Q: What chemical problem does this site pose?

A: The target is tRNA 2-thiouridine synthesizing protein B from Thiopseudomonas alkaliphila. The site mixes greasy helix and strand side chains with acidic residues and polar backbone groups. The binder, a nanobody, has to cover the greasy parts without leaving the polar ones short of partners. All structures and effects on binding here are a model's predictions, plausible but unmeasured.

Q: The target sequence is: MNQNLPATLHVVATSPYSQQELALCLMAYAATDQLLLVGDAVYGLVQLSGVLSQIAHAGQLYALEEDLQARNIHLPAGVKAINYVGFVELSIQAQRVCTW

The starting nanobody is: QVQLAESGGGLVQAGGSLRLSCAASGRNSNLDGAGWFRQAPGKERDFVAGILDSGTSAYYADSVKGRFTITRDNYKNTLYLQMDSLKPEDTAVYYCKGLRLIGGGYSIYEVWGQGTLVTVSS

A model of the two together, with the target as the first chain:
């Protein structure tokens, strides 16, 4: 089994319904990257589709557990809920962290 | 603005040991997590070991597990990497990486040291 560490961890904090950051992130997203949704960006999971669904299927899509609970958003299949410990772990292991 | 300074690199025979240090200084030098990466010539920078601010959880790349130990002295604000049973394939520039979470936990600052060379001869 060939396992590679992610090249970039993308962190998006703004709602895709009011801001462009998630869309811009997805345009820059590489196959070896990982994506973490925090804050209002978790609203992108209400109707998971398109590139986000593909990232989730690849096991590369994360959401901050605290932010899901605060907004009463159900975790879709394929998306990984993590806490702040997990956030720091992902960030340490990534070659770079890009906050949108 | 936090700054990281690595030290402890050098030339060592295969089977030998080295200890790397990474001192954090400057404003906002409290880190939420820290780790070590290494880069051999012509290769991508690879993760080696990481440790959380809590100081009790450490994790390692498979290639170094059982041989390397990461520790952190929060009092001295210094990260250590003890490298035992060194092999020629461990030859690389080793970089210290630090992270701070700012702004309610969504803003990330990552900082890198300038690197320290470790050469393992056969």
């Amino acid at each position: 089994m060939n396992q590679n560490l992610p090249a970039t961890l993308h962190v998006v904090a703004t709602s895709p319904y009011s801001q462009q950051e998630l869309a811009l992130c997805l345009m820059a997203y590489a196959a070896t990257d990982q994506l973490l949704l925090v804050g209002d960006a978790v609203y992108g999971l209400v109707q998971l589709s398109g590139v986000l669904s593909q990232i989730a299927h690849a096991g590369q899509l994360y959401a901050l557990e605290e932010d899901l609970q605060a907004r009463n958003i159900h975790l879709p299949a394929g998306v990984k809920a993590i806490n702040y410990v997990g956030f720091v772990e992902l960030s340490i292991q990534a070659q770079r962290v890009c906050t949108w | 603005q936090v700054q990281l300074a690595e030290s402890g690199g050098g030339l060592v025979q295969a089977g030998g040991s080295l200890r790397l240090s990474c001192a954090a200084s400057g404003r906002n030098s409290n880190l939420d997590g820290a780790g070590w990466f290494r880069q051999a010539p012509g290769k991508e920078r690879d993760f080696v070991a990481g440790i959380l601010d809590s100081g009790t959880s450490a994790y390692y790349a498979d290639s170094v597990k059982g041989r390397f130990t990461i520790t952190r002295d929060n009092y001295k604000n210094t990260l250590y990497l003890q490298m035992d049973s060194l092999k020629p394939e461990d030859t690389a520039v080793y970089y210290c990486k630090g992270l701070r979470l700012i702004g309610g936990g969504y803003s990330i600052y990552e900082v890198w040291g300038q690197g320290t060379l470790v050469t393992v001869s056969s």

How do they meet?

A: Numbering runs sequentially along each chain, with no antibody scheme. In the binder's CDR3, L99, L101 and I108 cover a patch formed by target F87, V88, S91, I92 and V97. Binder K97 hydrogen-bonds to the backbone of target S91, I92 and A94, and binder Y106 to target D67. CDR2 lies against target V88 and E89, while the framework meets target Q93 to Q95.

Q: What does G35H in the binder's CDR1 do?

A: It is computed to be strongly unfavorable. G35 only grazes target I92, and with histidine the model finds no reliable binding arrangement. There may be no room for a ring here. The starting design stays.

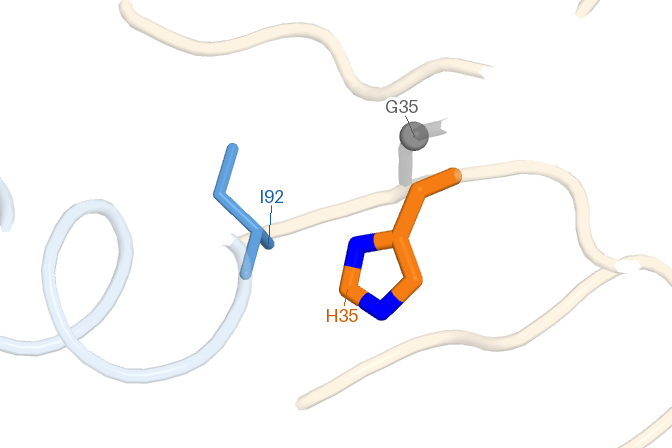
G35H near target I92, with the old side chain gray, the new one orange and target residues blue. Dashes in these pictures mark polar contacts in a single prediction; the description keeps to bonds found in a majority of the models.

Q: What about Y59T in CDR2 with L99M in CDR3?

A: The pair is inferior by the score and is dropped. Binder Y59 rests on target E89 and binder L99 on target S91 and I92, whereas the variant cannot be placed with confidence. Losing an aromatic ring or gaining a more flexible chain could each loosen the fit.

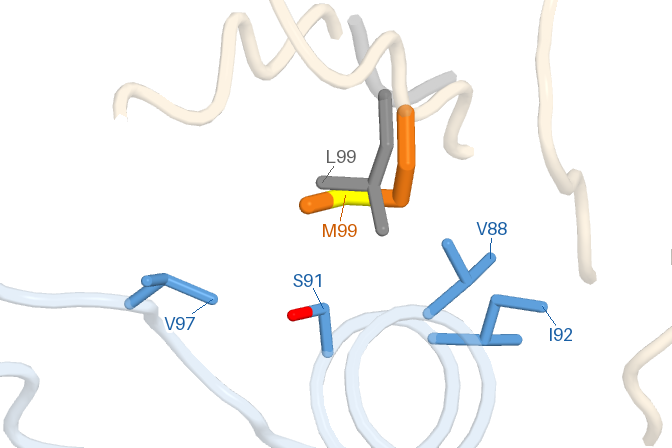
L99M with target V88, S91, I92 and V97.

Q: And I108V in CDR3?

A: This is expected to help, and it becomes the best design so far. Valine, one carbon smaller, keeps isoleucine's contacts with target F87 and V97. Binder D32 and L99 now reach target V88, and binder K97 packs against target I92. The shorter side chain probably lets the surfaces settle closer together.

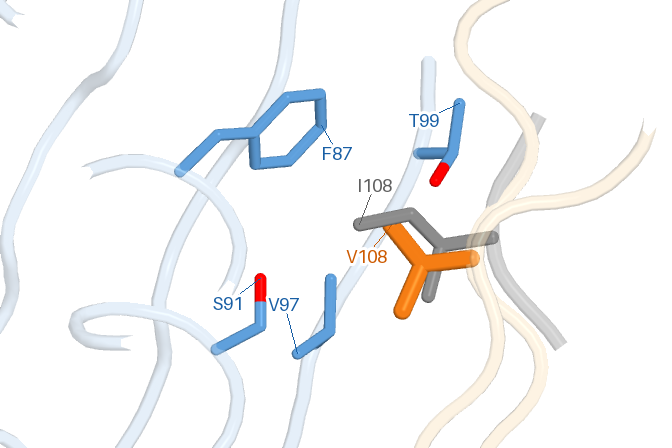
I108V among target F87, S91, V97 and T99.

Q: How does S107Y, next door, fare?

A: The score is essentially unchanged, so it is not kept. Serine has no lasting contact, while tyrosine lies against target T99, and binder V108 gains a backbone hydrogen bond to that residue. Why these additions bring no predicted benefit is unclear.

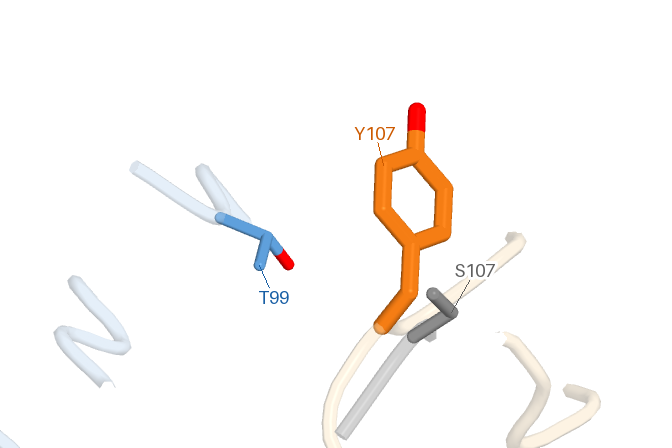
S107Y beside target T99.

Q: What happens with A34M in CDR1 plus L99I?

A: The result is superior by the score, and both join I108V in the best design so far. Binder residue 34 just skims target I92 either way, and isoleucine covers target V88, S91 and I92 as leucine does. The backbone bond from binder V108 to target T99 appears. Isoleucine's branching near the backbone may steady the strand, or methionine may fill space within the nanobody, but their effects cannot be separated.

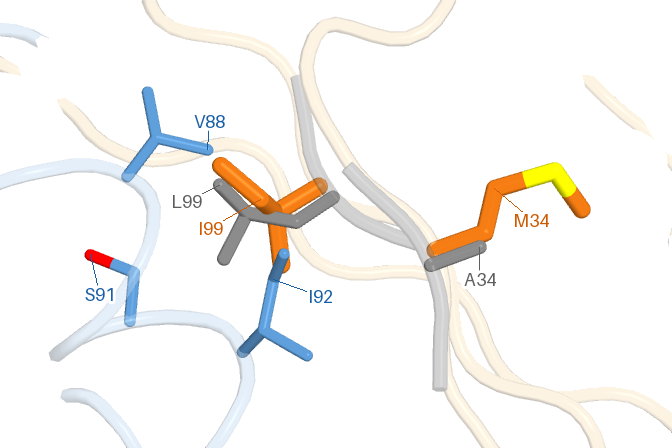
L99I and A34M with target V88, S91 and I92.

Q: What do Y59I and L101F do together?

A: They are computed to be about neutral and are left out. Binder residue 59 still meets target E89 and Q93, and phenylalanine covers target Y84, F87 and V88 as leucine does. Binder G105 gains a backbone bond to target Y84 and binder F47 reaches target I92, but binder D32 leaves target V88. Both positions may tolerate another hydrophobic shape, or the effects may cancel.

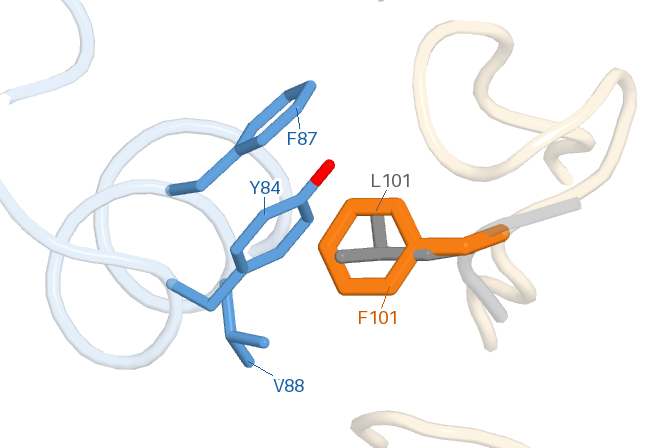
L101F against target Y84, F87 and V88.

Q: How about I99L with S107N?

A: This is expected to hurt, so neither stays. Leucine touches the same target V88, S91 and I92, and asparagine, like serine, hardly reaches target T99. However, binder V108 loses its backbone bond to target T99. That fits the idea that isoleucine steadies the strand, though asparagine could also be responsible.

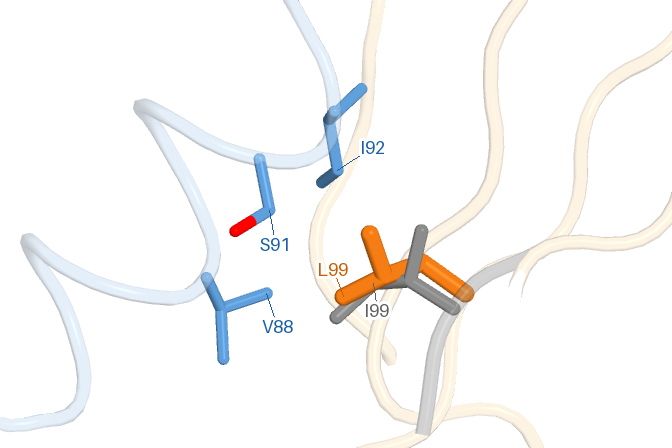
I99L with target V88, S91 and I92.

Q: What comes of L101E with V108I?

A: The variant is far inferior by the score and is discarded. Binder L101 sits on target Y84, F87 and V88, but glutamate keeps only a faint touch on Y84. A carboxylate is costly to strip of water and suits this greasy patch poorly. Isoleucine at binder position 108 still covers target F87, S91 and V97 but lacks the backbone bond to target T99. It also undoes an earlier gain, so both substitutions probably contribute.

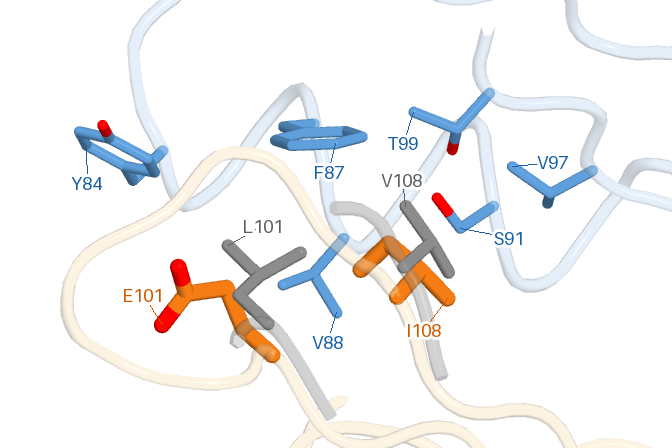
V108I and L101E with target Y84, F87, V88, S91, V97 and T99.

Q: And I99M with Y106I, both in CDR3?

A: They are expected to hurt greatly and are not kept. Binder I99 covers target V88, S91 and I92, while binder Y106 lies on target A13, V38 and G39 and hydrogen-bonds to target D67. The variant has no dependable placement. Isoleucine offers neither tyrosine's flat ring nor its hydroxyl, but methionine at 99 also features in an earlier setback, so the cause stays open.

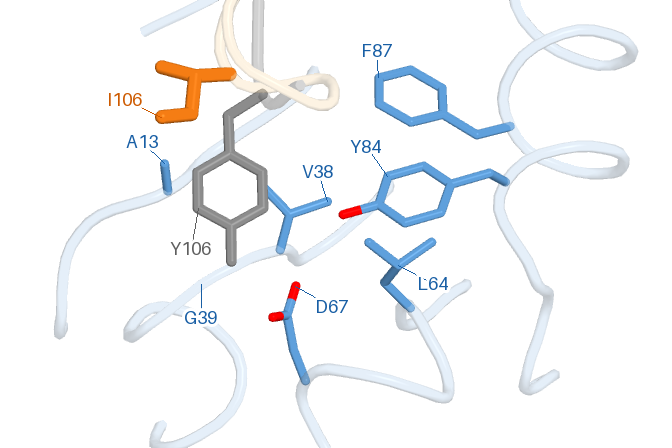
Y106I with target A13, V38, G39, L64, D67, Y84 and F87.

Q: What does G35L do?

A: It is computed to be highly unfavorable and is set aside. Glycine's faint contact with target I92 gives way to a complex the model cannot settle. Since polar histidine and greasy leucine behave alike, size is the likely problem.

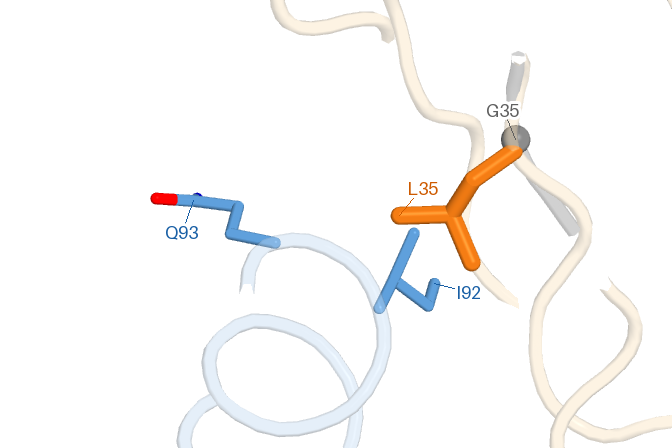
G35L near target I92 and Q93, with the variant laid onto the earlier design's pose.

Q: What about G33A, also in CDR1?

A: Alanine is inferior by the score, so glycine stays. G33 lightly brushes target V88 and I92, whereas alanine meets target A23 and L24, outside the site. Binder Y59 loses target Q93, binder L101 loses target Y84, and binder K97 loses its bond to the backbone of target I92. One methyl group seems enough to shift the binding arrangement.

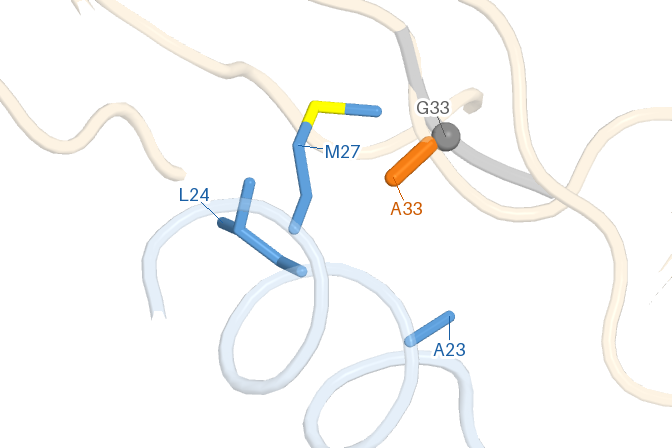
G33A with target A23, L24 and M27, the old binder laid onto the new pose.

Q: How does G33D fare with S57G in CDR2?

A: The pair is expected to hurt badly and is dropped. Aspartate presses against target V88 and I92, putting a charge on hydrocarbon, and binder residue 57 loses its slight touch on target E89. Binder L52 moves from target V88 to V85, binder D32 also leaves target V88, and binder Y106 leaves target A13. Aspartate is a plausible cause, though this trial does not isolate it.

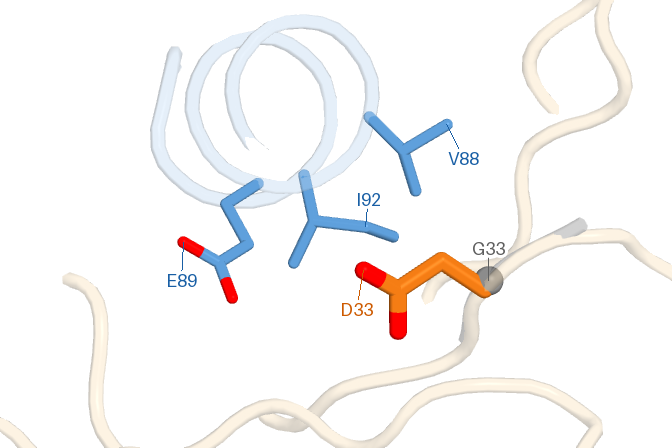
G33D with target V88, E89 and I92.

Q: What follows from D32W in CDR1 with Y59R?

A: The combination is computed to be unfavorable and goes no further. Tryptophan contacts target V88, as aspartate does. Arginine trades tyrosine's packing on target E89 and Q93 for a salt bridge to E89, which binder S57 now also hydrogen-bonds. Meanwhile binder I99 loses target I92. An exposed ion pair may be worth less than that packing, or the bulky tryptophan may disturb the fit.

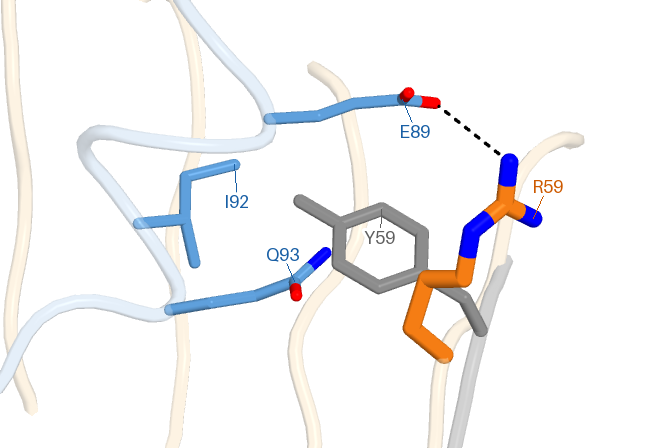
Y59R with target E89, I92 and Q93.

Q: And L52K in CDR2 with E110F in CDR3?

A: By the score this is much inferior, and it is not retained. Binder L52 rests on target V88, binder E110 only skirts target A94 to V97, and the variant yields no trustworthy arrangement. Lysine brings charge to a hydrophobic contact, and phenylalanine removes an acid near target R96. Either could matter.

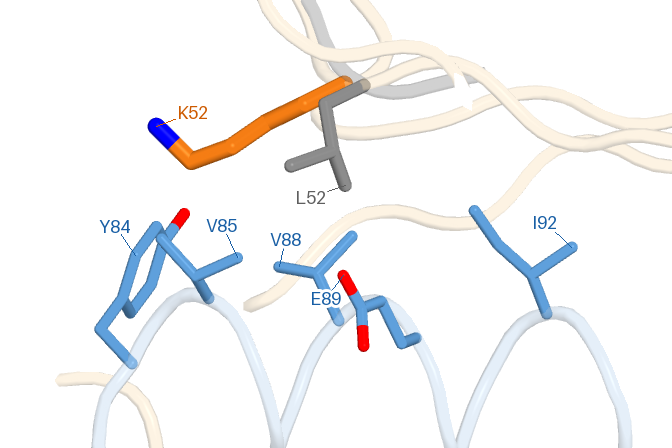
L52K with target Y84, V85, V88, E89 and I92.

Q: What do Y59E and S107Y do together?

A: They are computed to be favorable, and both enter the best design so far. Glutamate gives up tyrosine's packing on target E89 and Q93, keeping only a slight touch on Q93. Binder Y107 lies against target T99, which serine scarcely reaches. S107Y alone is neutral on an earlier design, but that does not establish Y59E as the cause. The contacts do not explain why an acid is accepted near target E89.

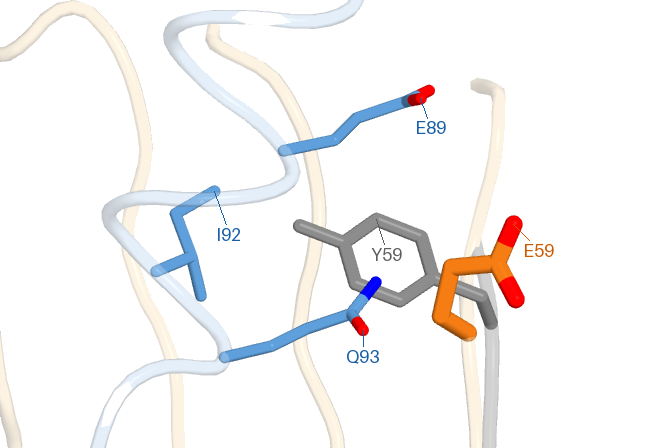
Y59E with target E89, I92 and Q93.

Q: What about I51R and S57D, both in CDR2?

A: A large unfavorable effect is computed, so neither is kept. Binder I51 grazes target I92, while arginine instead grazes target M27, suggesting a displaced binder. Aspartate loses the hydrogen bond from binder S57 to target E89 and may repel that acid. Binder L101 also loses target Y84, and binder Y106 loses target A13. The two substitutions' shares are unknown.

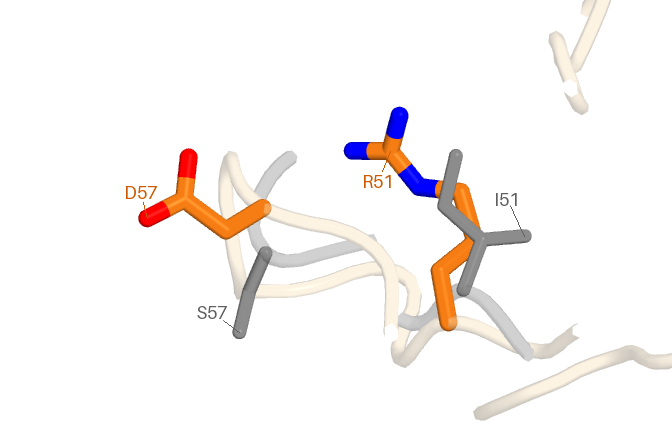
I51R and S57D, with the old binder laid onto the new pose and no target residue close enough to draw.

Q: How does G33D fare alone?

A: It is expected to hurt severely and is rejected. Aspartate again presses on target V88 and I92, which glycine only brushes, and binder L52 again loses target V88. The loss therefore does not require S57G. Together with G33A, this suggests that the position needs glycine's small size or backbone freedom, with charge perhaps adding a further cost.

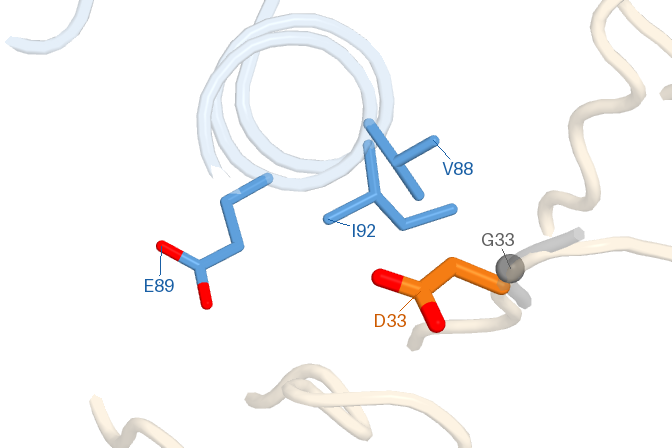
G33D against target V88, E89 and I92.

Q: Which design comes out best overall?

A: The one carrying A34M, Y59E, L99I, S107Y and I108V. It is far superior to the start by the score, and its interface is predicted with confidence.

Its sequence is: QVQLAESGGGLVQAGGSLRLSCAASGRNSNLDGMGWFRQAPGKERDFVAGILDSGTSAEYADSVKGRFTITRDNYKNTLYLQMDSLKPEDTAVYYCKGIRLIGGGYYVYEVWGQGTLVTVSS

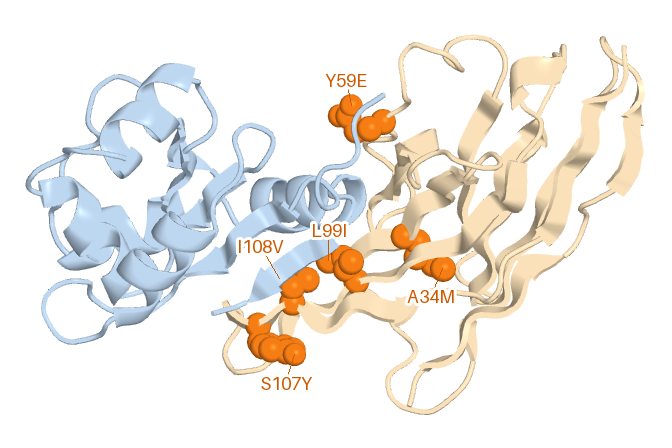
The final complex, with the target pale blue, the binder pale orange and side chains that differ from the start as orange spheres.

Q: What does this target want from a binder?

A: The predictions favor closely fitted hydrophobic side chains over target Y84, F87, V88, S91 and V97. Binder L52, I99, L101 and V108 supply them, and valine over isoleucine at 108 is the only gain traced to a single substitution.

Around that core, the favored design has binder Y106 pairing its ring with target A13, V38 and G39 and its hydroxyl with target D67. Binder K97 bonds to the backbone of target S91, I92 and A94, binder S57 to target E89, and the backbone of binder V108 to target T99, beside binder Y107. Binder F37 and F47 cover the target's Q93 to Q95 stretch.

The predictions favor keeping glycine at binder positions 33 and 35. With less certainty, because those substitutions come in pairs, they argue against charges at binder positions 51, 52, 57 and 101, methionine at 99, and giving up Y106. An added contact or salt bridge does not reliably improve predicted binding, which seems to depend more on how well the hydrophobic core seats.